The target was a DUF4183 domain-containing protein from Bacillales: MRSNDYSKHSFCTNKCSCCRCHGQICPPIWLIDFLEEIQKSKNSPLKVETFQYYTISDGEKKVYTDDDELLYYGKVGIKDPNDISFTNLFINGILQPPAIFSFQKGILTLNSIDPPLEGTPIIVQFIKIVN

The starting design was a 70-residue minibinder: GAIYFTRRLQSVIVEALRQDGRIEDGNATVEYDPNEQRLDIYDNGNFMAMELTKADAKFMADRLEEILAQ

The starting site centered on a largely hydrophobic helical face of the target, including Trp30, Leu31, Phe34, Leu35 and Ile38. The binder's second helix lay against it, while binder Tyr4 and Thr6 reached target Val130 and Asn131. Every structure and binding effect described here came from computation, not experiment.

## Step 1: Met60

The swap p.Met60Phe was predicted to be harmful. In the binder's second helix, Met60 had rested against target Leu31 and Phe34, but the variant had no reliable pose. A rigid ring may have fitted less well than flexible methionine.

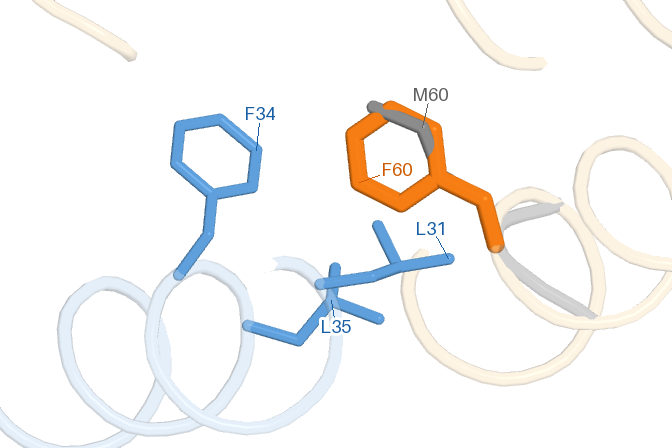
The p.Met60Phe swap (old side chain gray, new orange) beside target Leu31, Phe34 and Leu35 (blue). Throughout, dashed lines are the polar contacts of just the one model drawn; the description keeps to bonds found in a majority of the models.

## Step 2: Gln19

With p.Gln19Leu, predicted affinity held about level. Neither side chain at this position in the binder's first helix kept contact with the target, so the added hydrophobicity apparently went unused.

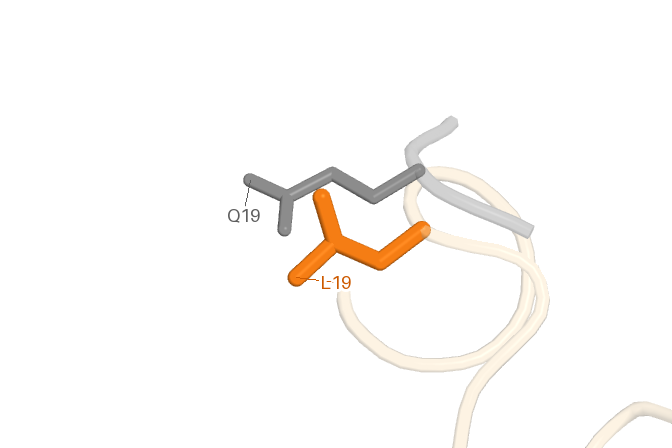
The p.Gln19Leu swap, with no target residue close enough to draw.

## Step 3: Leu64

Computed binding went down sharply with p.Leu64Tyr. Leu64, in the binder's second helix, had nestled against target Leu35 and Ile38. Tyrosine left the pose uncertain, perhaps because its larger ring and polar hydroxyl suited that greasy patch poorly.

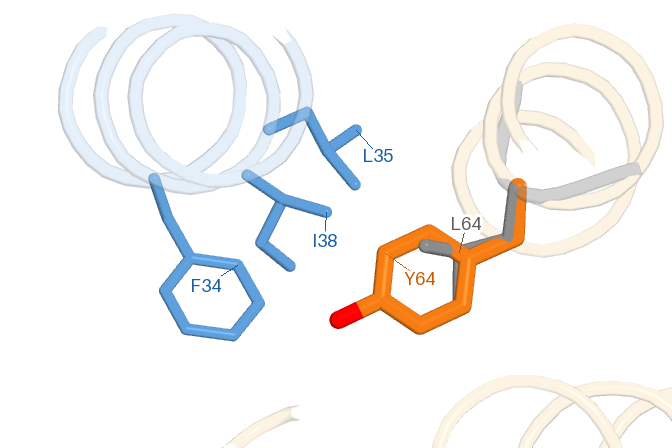
The p.Leu64Tyr swap near target Phe34, Leu35 and Ile38.

## Step 4: Thr6

The p.Thr6Gln variant was expected to be a much weaker binder. Thr6, in a binder loop, had touched target Asn131. Glutamine is also polar but longer, and the model could not place the variant with confidence.

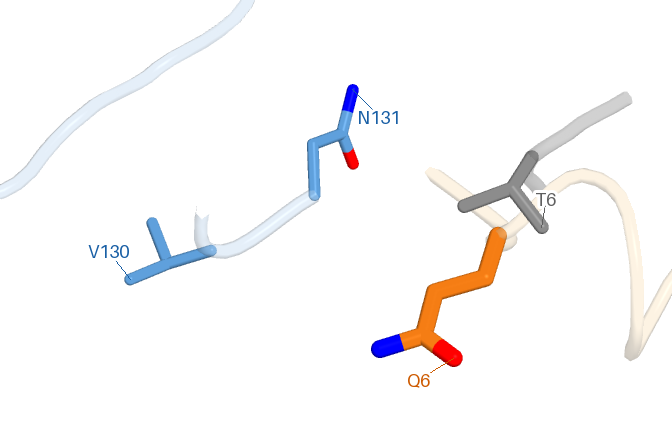
The p.Thr6Gln swap near target Val130 and Asn131.

## Step 5: Gln37

The swap p.Gln37Arg was predicted to be harmless but no improvement. This position in the binder's fourth strand had no consistent target contact before or after, leaving the new positive charge without an evident partner.

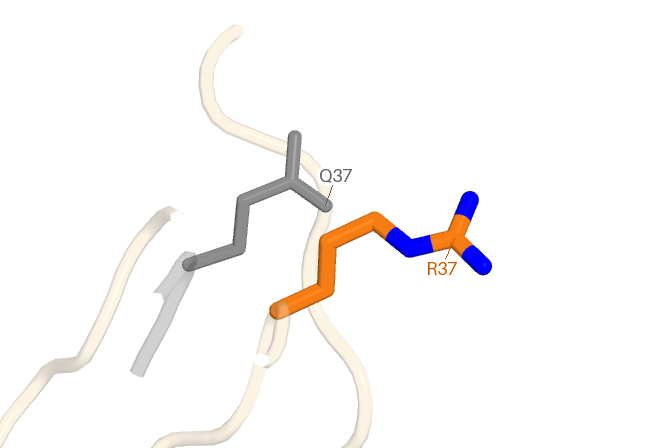
The p.Gln37Arg swap, with no target residue in drawing range.

## Step 6: Ser11

Computed binding stayed about the same with p.Ser11Ala, in the binder's first helix. Neither residue engaged the target steadily. Neighboring Gln10 lost its contact with target Ile38, which suggested that contact mattered little. The starting design remained the best design so far.

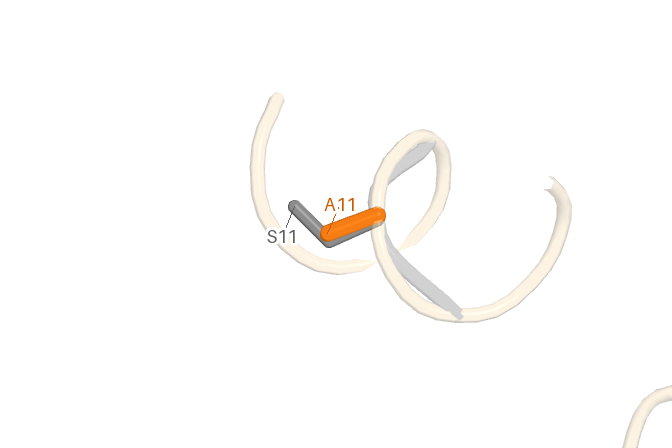
The p.Ser11Ala swap, with no target residue near enough to show.

## Step 7: Thr6

Predicted affinity fell with p.Thr6Val. Valine keeps threonine's branched shape but replaces its hydroxyl with a methyl, and the binder loop's contact with target Asn131 gave way to an uncertain pose. Taken with the glutamine result, this suggested that both compact size and polarity mattered here.

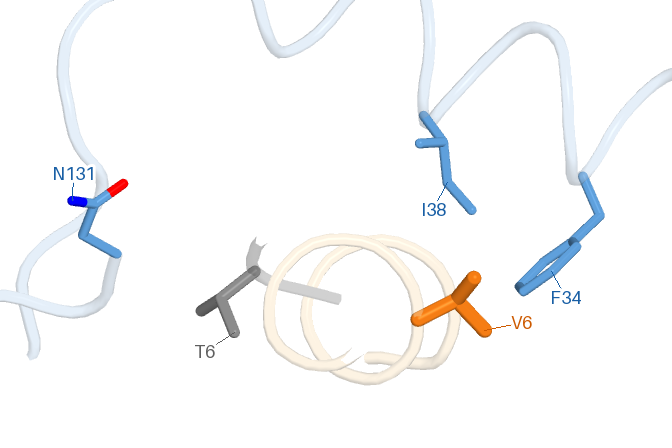
The p.Thr6Val swap near target Phe34, Ile38 and Asn131.

## Step 8: Ile67

The swap p.Ile67Phe was computed to be highly unfavorable. Late in the binder's second helix, Ile67 had sat against target Ile38, Gln39 and Lys42. No dependable pose emerged with phenylalanine, whose broad ring may have been the wrong shape.

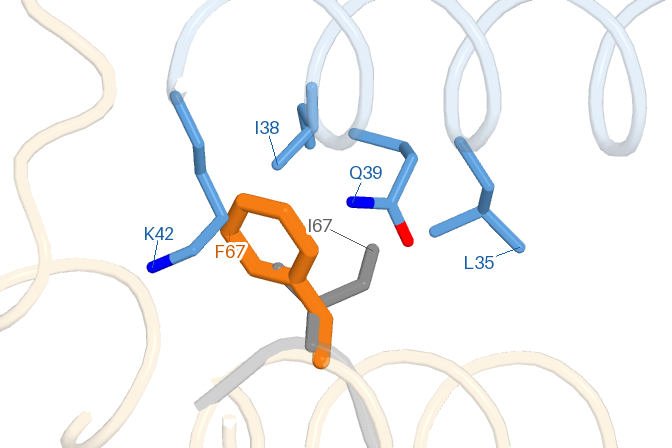
The p.Ile67Phe swap near target Leu35, Ile38, Gln39 and Lys42.

## Step 9: Arg63

The p.Arg63Ser variant was expected to bind about as well as the best design so far. Arg63, in the binder's second helix, had touched target Leu35 and hydrogen-bonded to Gln39. Serine kept the Leu35 contact, and both it and binder Ile67 met target Phe11.

The hydrogen bonds to Gln39 from binder positions 63 and 70 vanished, as did binder Leu52's contact with target Leu31. Either these contributed little or the new packing offset them. The swap was not kept.

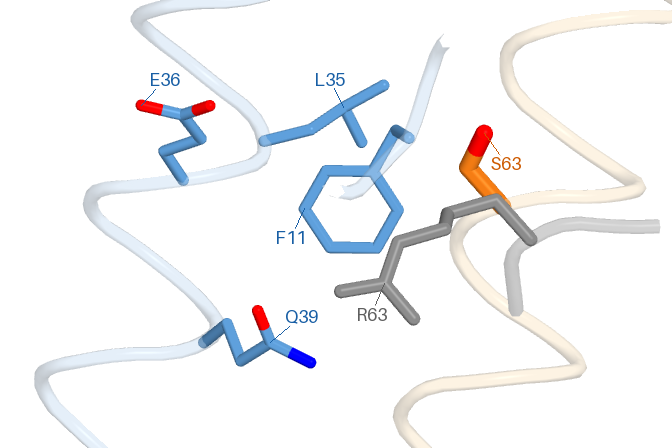
The p.Arg63Ser swap near target Phe11, Leu35, Glu36 and Gln39.

## Step 10: Ile67

Predicted affinity fell steeply with p.Ile67Gln, and the pose became unreliable. A polar amide probably could not reproduce the binder isoleucine's fit against target Ile38, Gln39 and Lys42, any more than the aromatic ring had.

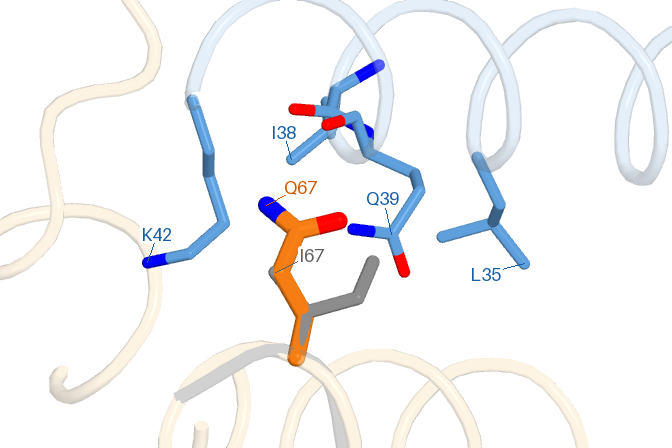
The p.Ile67Gln swap near target Leu35, Ile38, Gln39 and Lys42.

## Step 11: Ala2

Computed binding went up greatly with p.Ala2Ser, making this the best design so far. Ala2, in the binder's first strand, had lacked a steady partner, whereas serine touched target Lys47. The pose shifted, and binder Met60 lost contact with target Phe34.

Binder Gly1 now made two hydrogen bonds to target Thr50, one between backbones, and binder Ile3 bonded backbone to backbone with target Val48. This strand pairing was the likely source of the gain. Serine suits strands somewhat better than alanine and may have encouraged it.

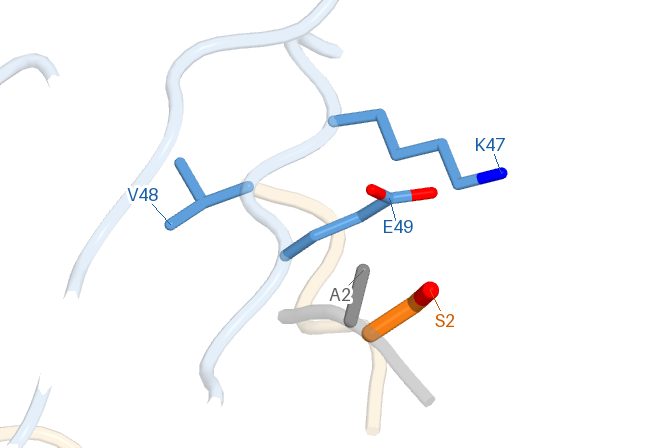
The p.Ala2Ser swap near target Lys47, Val48 and Glu49.

## Step 12: Ile67

Made on the new Ser2 design, p.Ile67Val was predicted to be very harmful. Binder Ile67 had still touched target Ile38 and Gln39, yet removing one carbon left no trustworthy pose. With larger, polar and smaller replacements all faring badly, the position seemed to need isoleucine's particular shape.

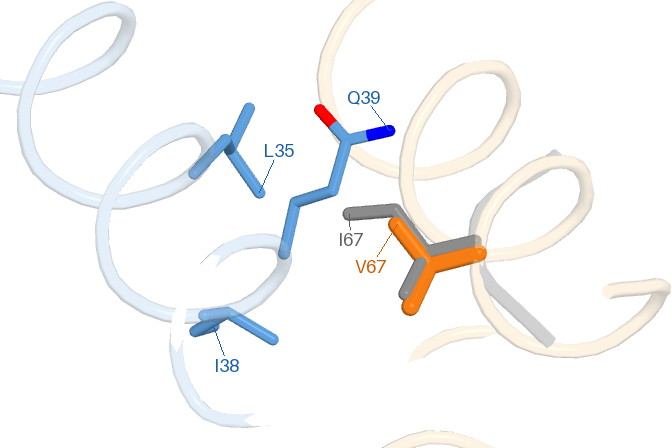
The p.Ile67Val swap near target Leu35, Ile38 and Gln39.

## Step 13: Met50

The p.Met50Leu variant was expected to be a far weaker binder. From the binder's fifth strand, Met50 had reached target Trp30, Phe34 and Phe86, while leucine reached only Trp30. Methionine's longer, unbranched chain probably fitted better among these rings.

The pose moved and the first strand's hydrogen bonds disappeared. New contacts from binder Asp56 to target Leu31 and binder Met60 to target Phe34 did not compensate.

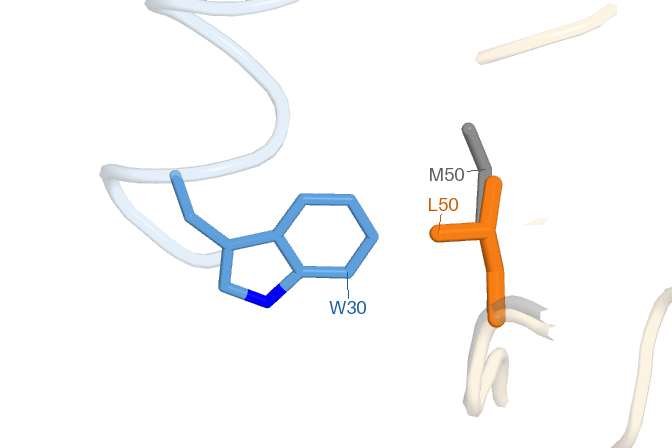
The p.Met50Leu swap beside target Trp30.

## Step 14: Arg38

The swap p.Arg38Gln was computed to be strongly unfavorable. Arg38, in the binder's fourth strand, had lain against target Phe90 and Leu95 and hydrogen-bonded to the Gly93 backbone. Glutamine kept none of this, probably lacking arginine's reach and flat, hydrogen-donating tip.

The binder shifted and lost its strand pairing. Features of the starting pose returned, including binder Arg7 near target Lys42, a potentially repulsive pair of positive charges.

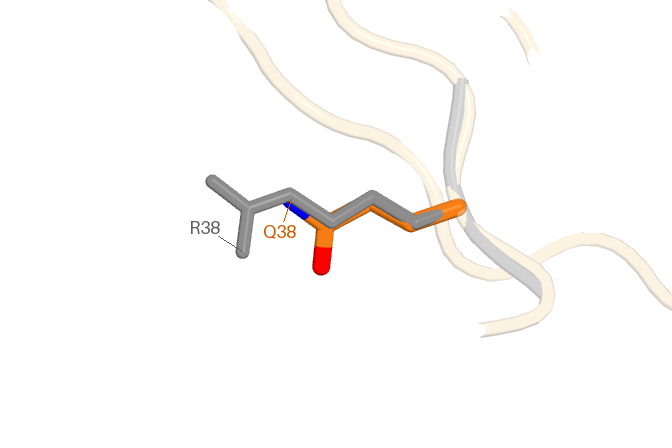
The p.Arg38Gln swap, with no target residue close enough to draw.

## Step 15: Ile3

Computed binding went down a long way with p.Ile3Val, and the pose was uncertain. Ile3, in the binder's first strand, had bonded to target Val48 through its backbone. Valine could do the same, so the contacts did not explain the loss.

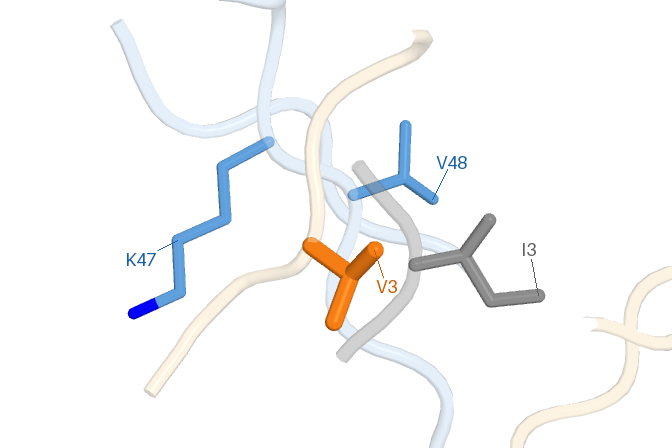
The p.Ile3Val swap near target Lys47 and Val48.

## Step 16: Phe59

Predicted affinity fell heavily with p.Phe59Asn. Phe59, in the binder's second helix, had covered target Pro27, Leu31, Ile32 and Leu35. Small, polar asparagine gave no convincing pose, presumably because it could not fill that hydrophobic patch.

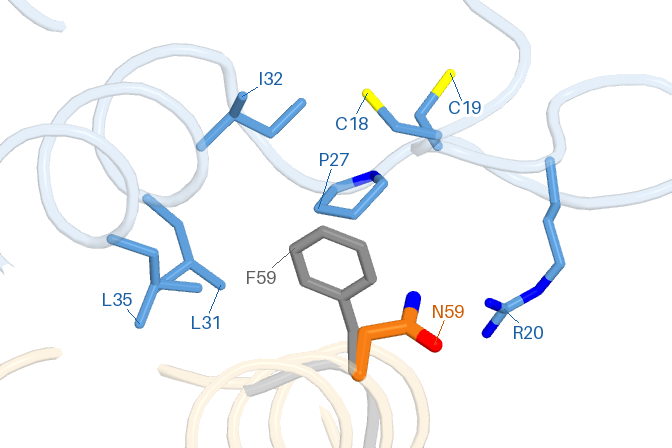
The p.Phe59Asn swap near target Cys18, Pro27, Leu31, Ile32 and Leu35.

## Step 17: Gly1

The swap p.Gly1Leu was predicted to be severely harmful. The binder's first residue had made two hydrogen bonds to target Thr50 through its backbone. With leucine the pose was unresolved, perhaps because a bulky side chain hindered that close approach.

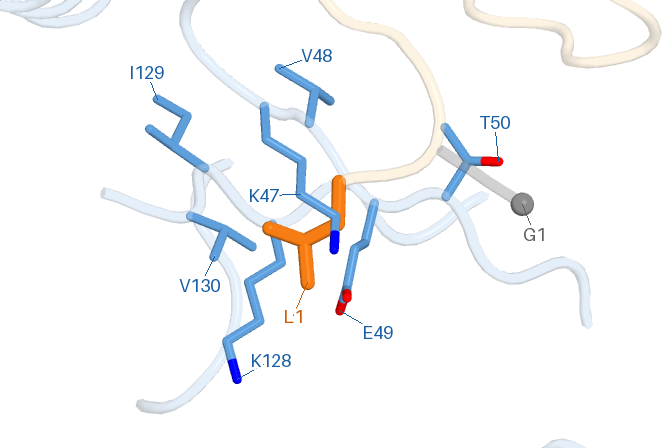
The p.Gly1Leu swap near target Val48, Glu49, Thr50 and Lys128.

## Step 18: Glu51

The p.Glu51Met variant was expected to be a stronger binder and became the best design so far. Glu51, in the binder's fifth strand, had touched only target Leu95, while methionine also reached Gln96 and Pro97. An uncharged, flexible chain probably suited this largely nonpolar loop better than a carboxylate.

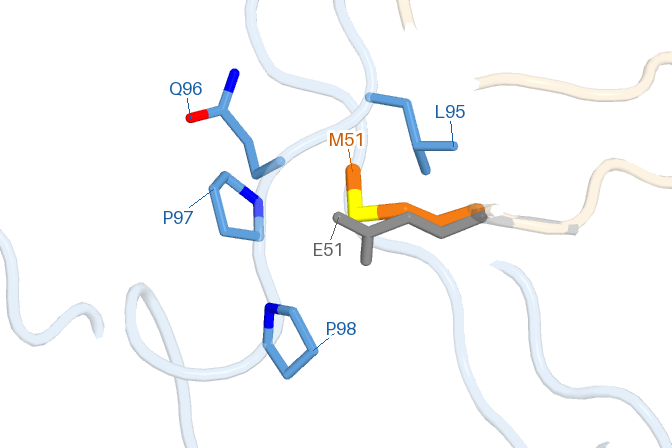
The p.Glu51Met swap near target Leu95, Gln96, Pro97 and Pro98.

## The final design

The overall best carried p.Ala2Ser + p.Glu51Met. It had a confidently modelled interface and was expected to be a much stronger binder than the start.

Its sequence was: GSIYFTRRLQSVIVEALRQDGRIEDGNATVEYDPNEQRLDIYDNGNFMAMMLTKADAKFMADRLEEILAQ

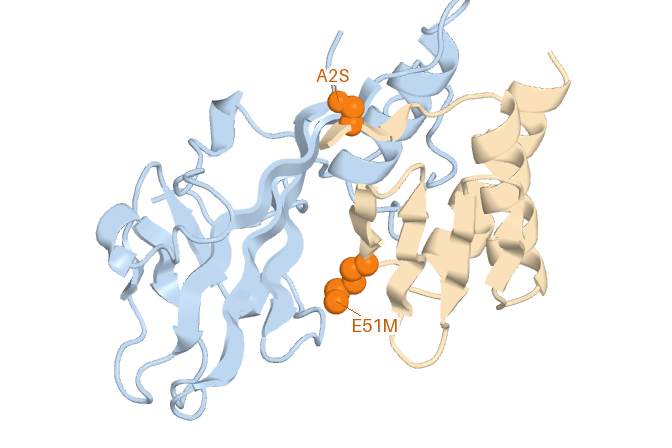
The final complex, with the target pale blue, the binder pale orange and the changed side chains as orange spheres.

## What this target wants

The predictions favored backbone pairing between the binder's opening residues and target Leu46, Val48 and Thr50, with glycine, serine and isoleucine at binder positions 1 to 3. Along the target's helical face, they favored closely fitted hydrophobic side chains: binder Phe59, Met60, Leu64 and Ile67.

They also favored long, flexible side chains from the binder's later strands: Met50 among the target's aromatic rings, Met51 against its Leu95 to Pro97 loop, and Arg38 reaching Phe90 and the Gly93 backbone. Binder Phe47, Met48 and Ala49 added contacts with the target's strands, though these went untested.

The changes to avoid, by these predictions, were bulk at binder position 1, rings at 60, 64 or 67, polar residues at 59 or 67, and shorter side chains at 3, 38, 50 or 67. Thr6, tested only before the pose shifted, was best left alone. Positions 11, 19, 37 and 63 tolerated the swaps tried but gained nothing from them.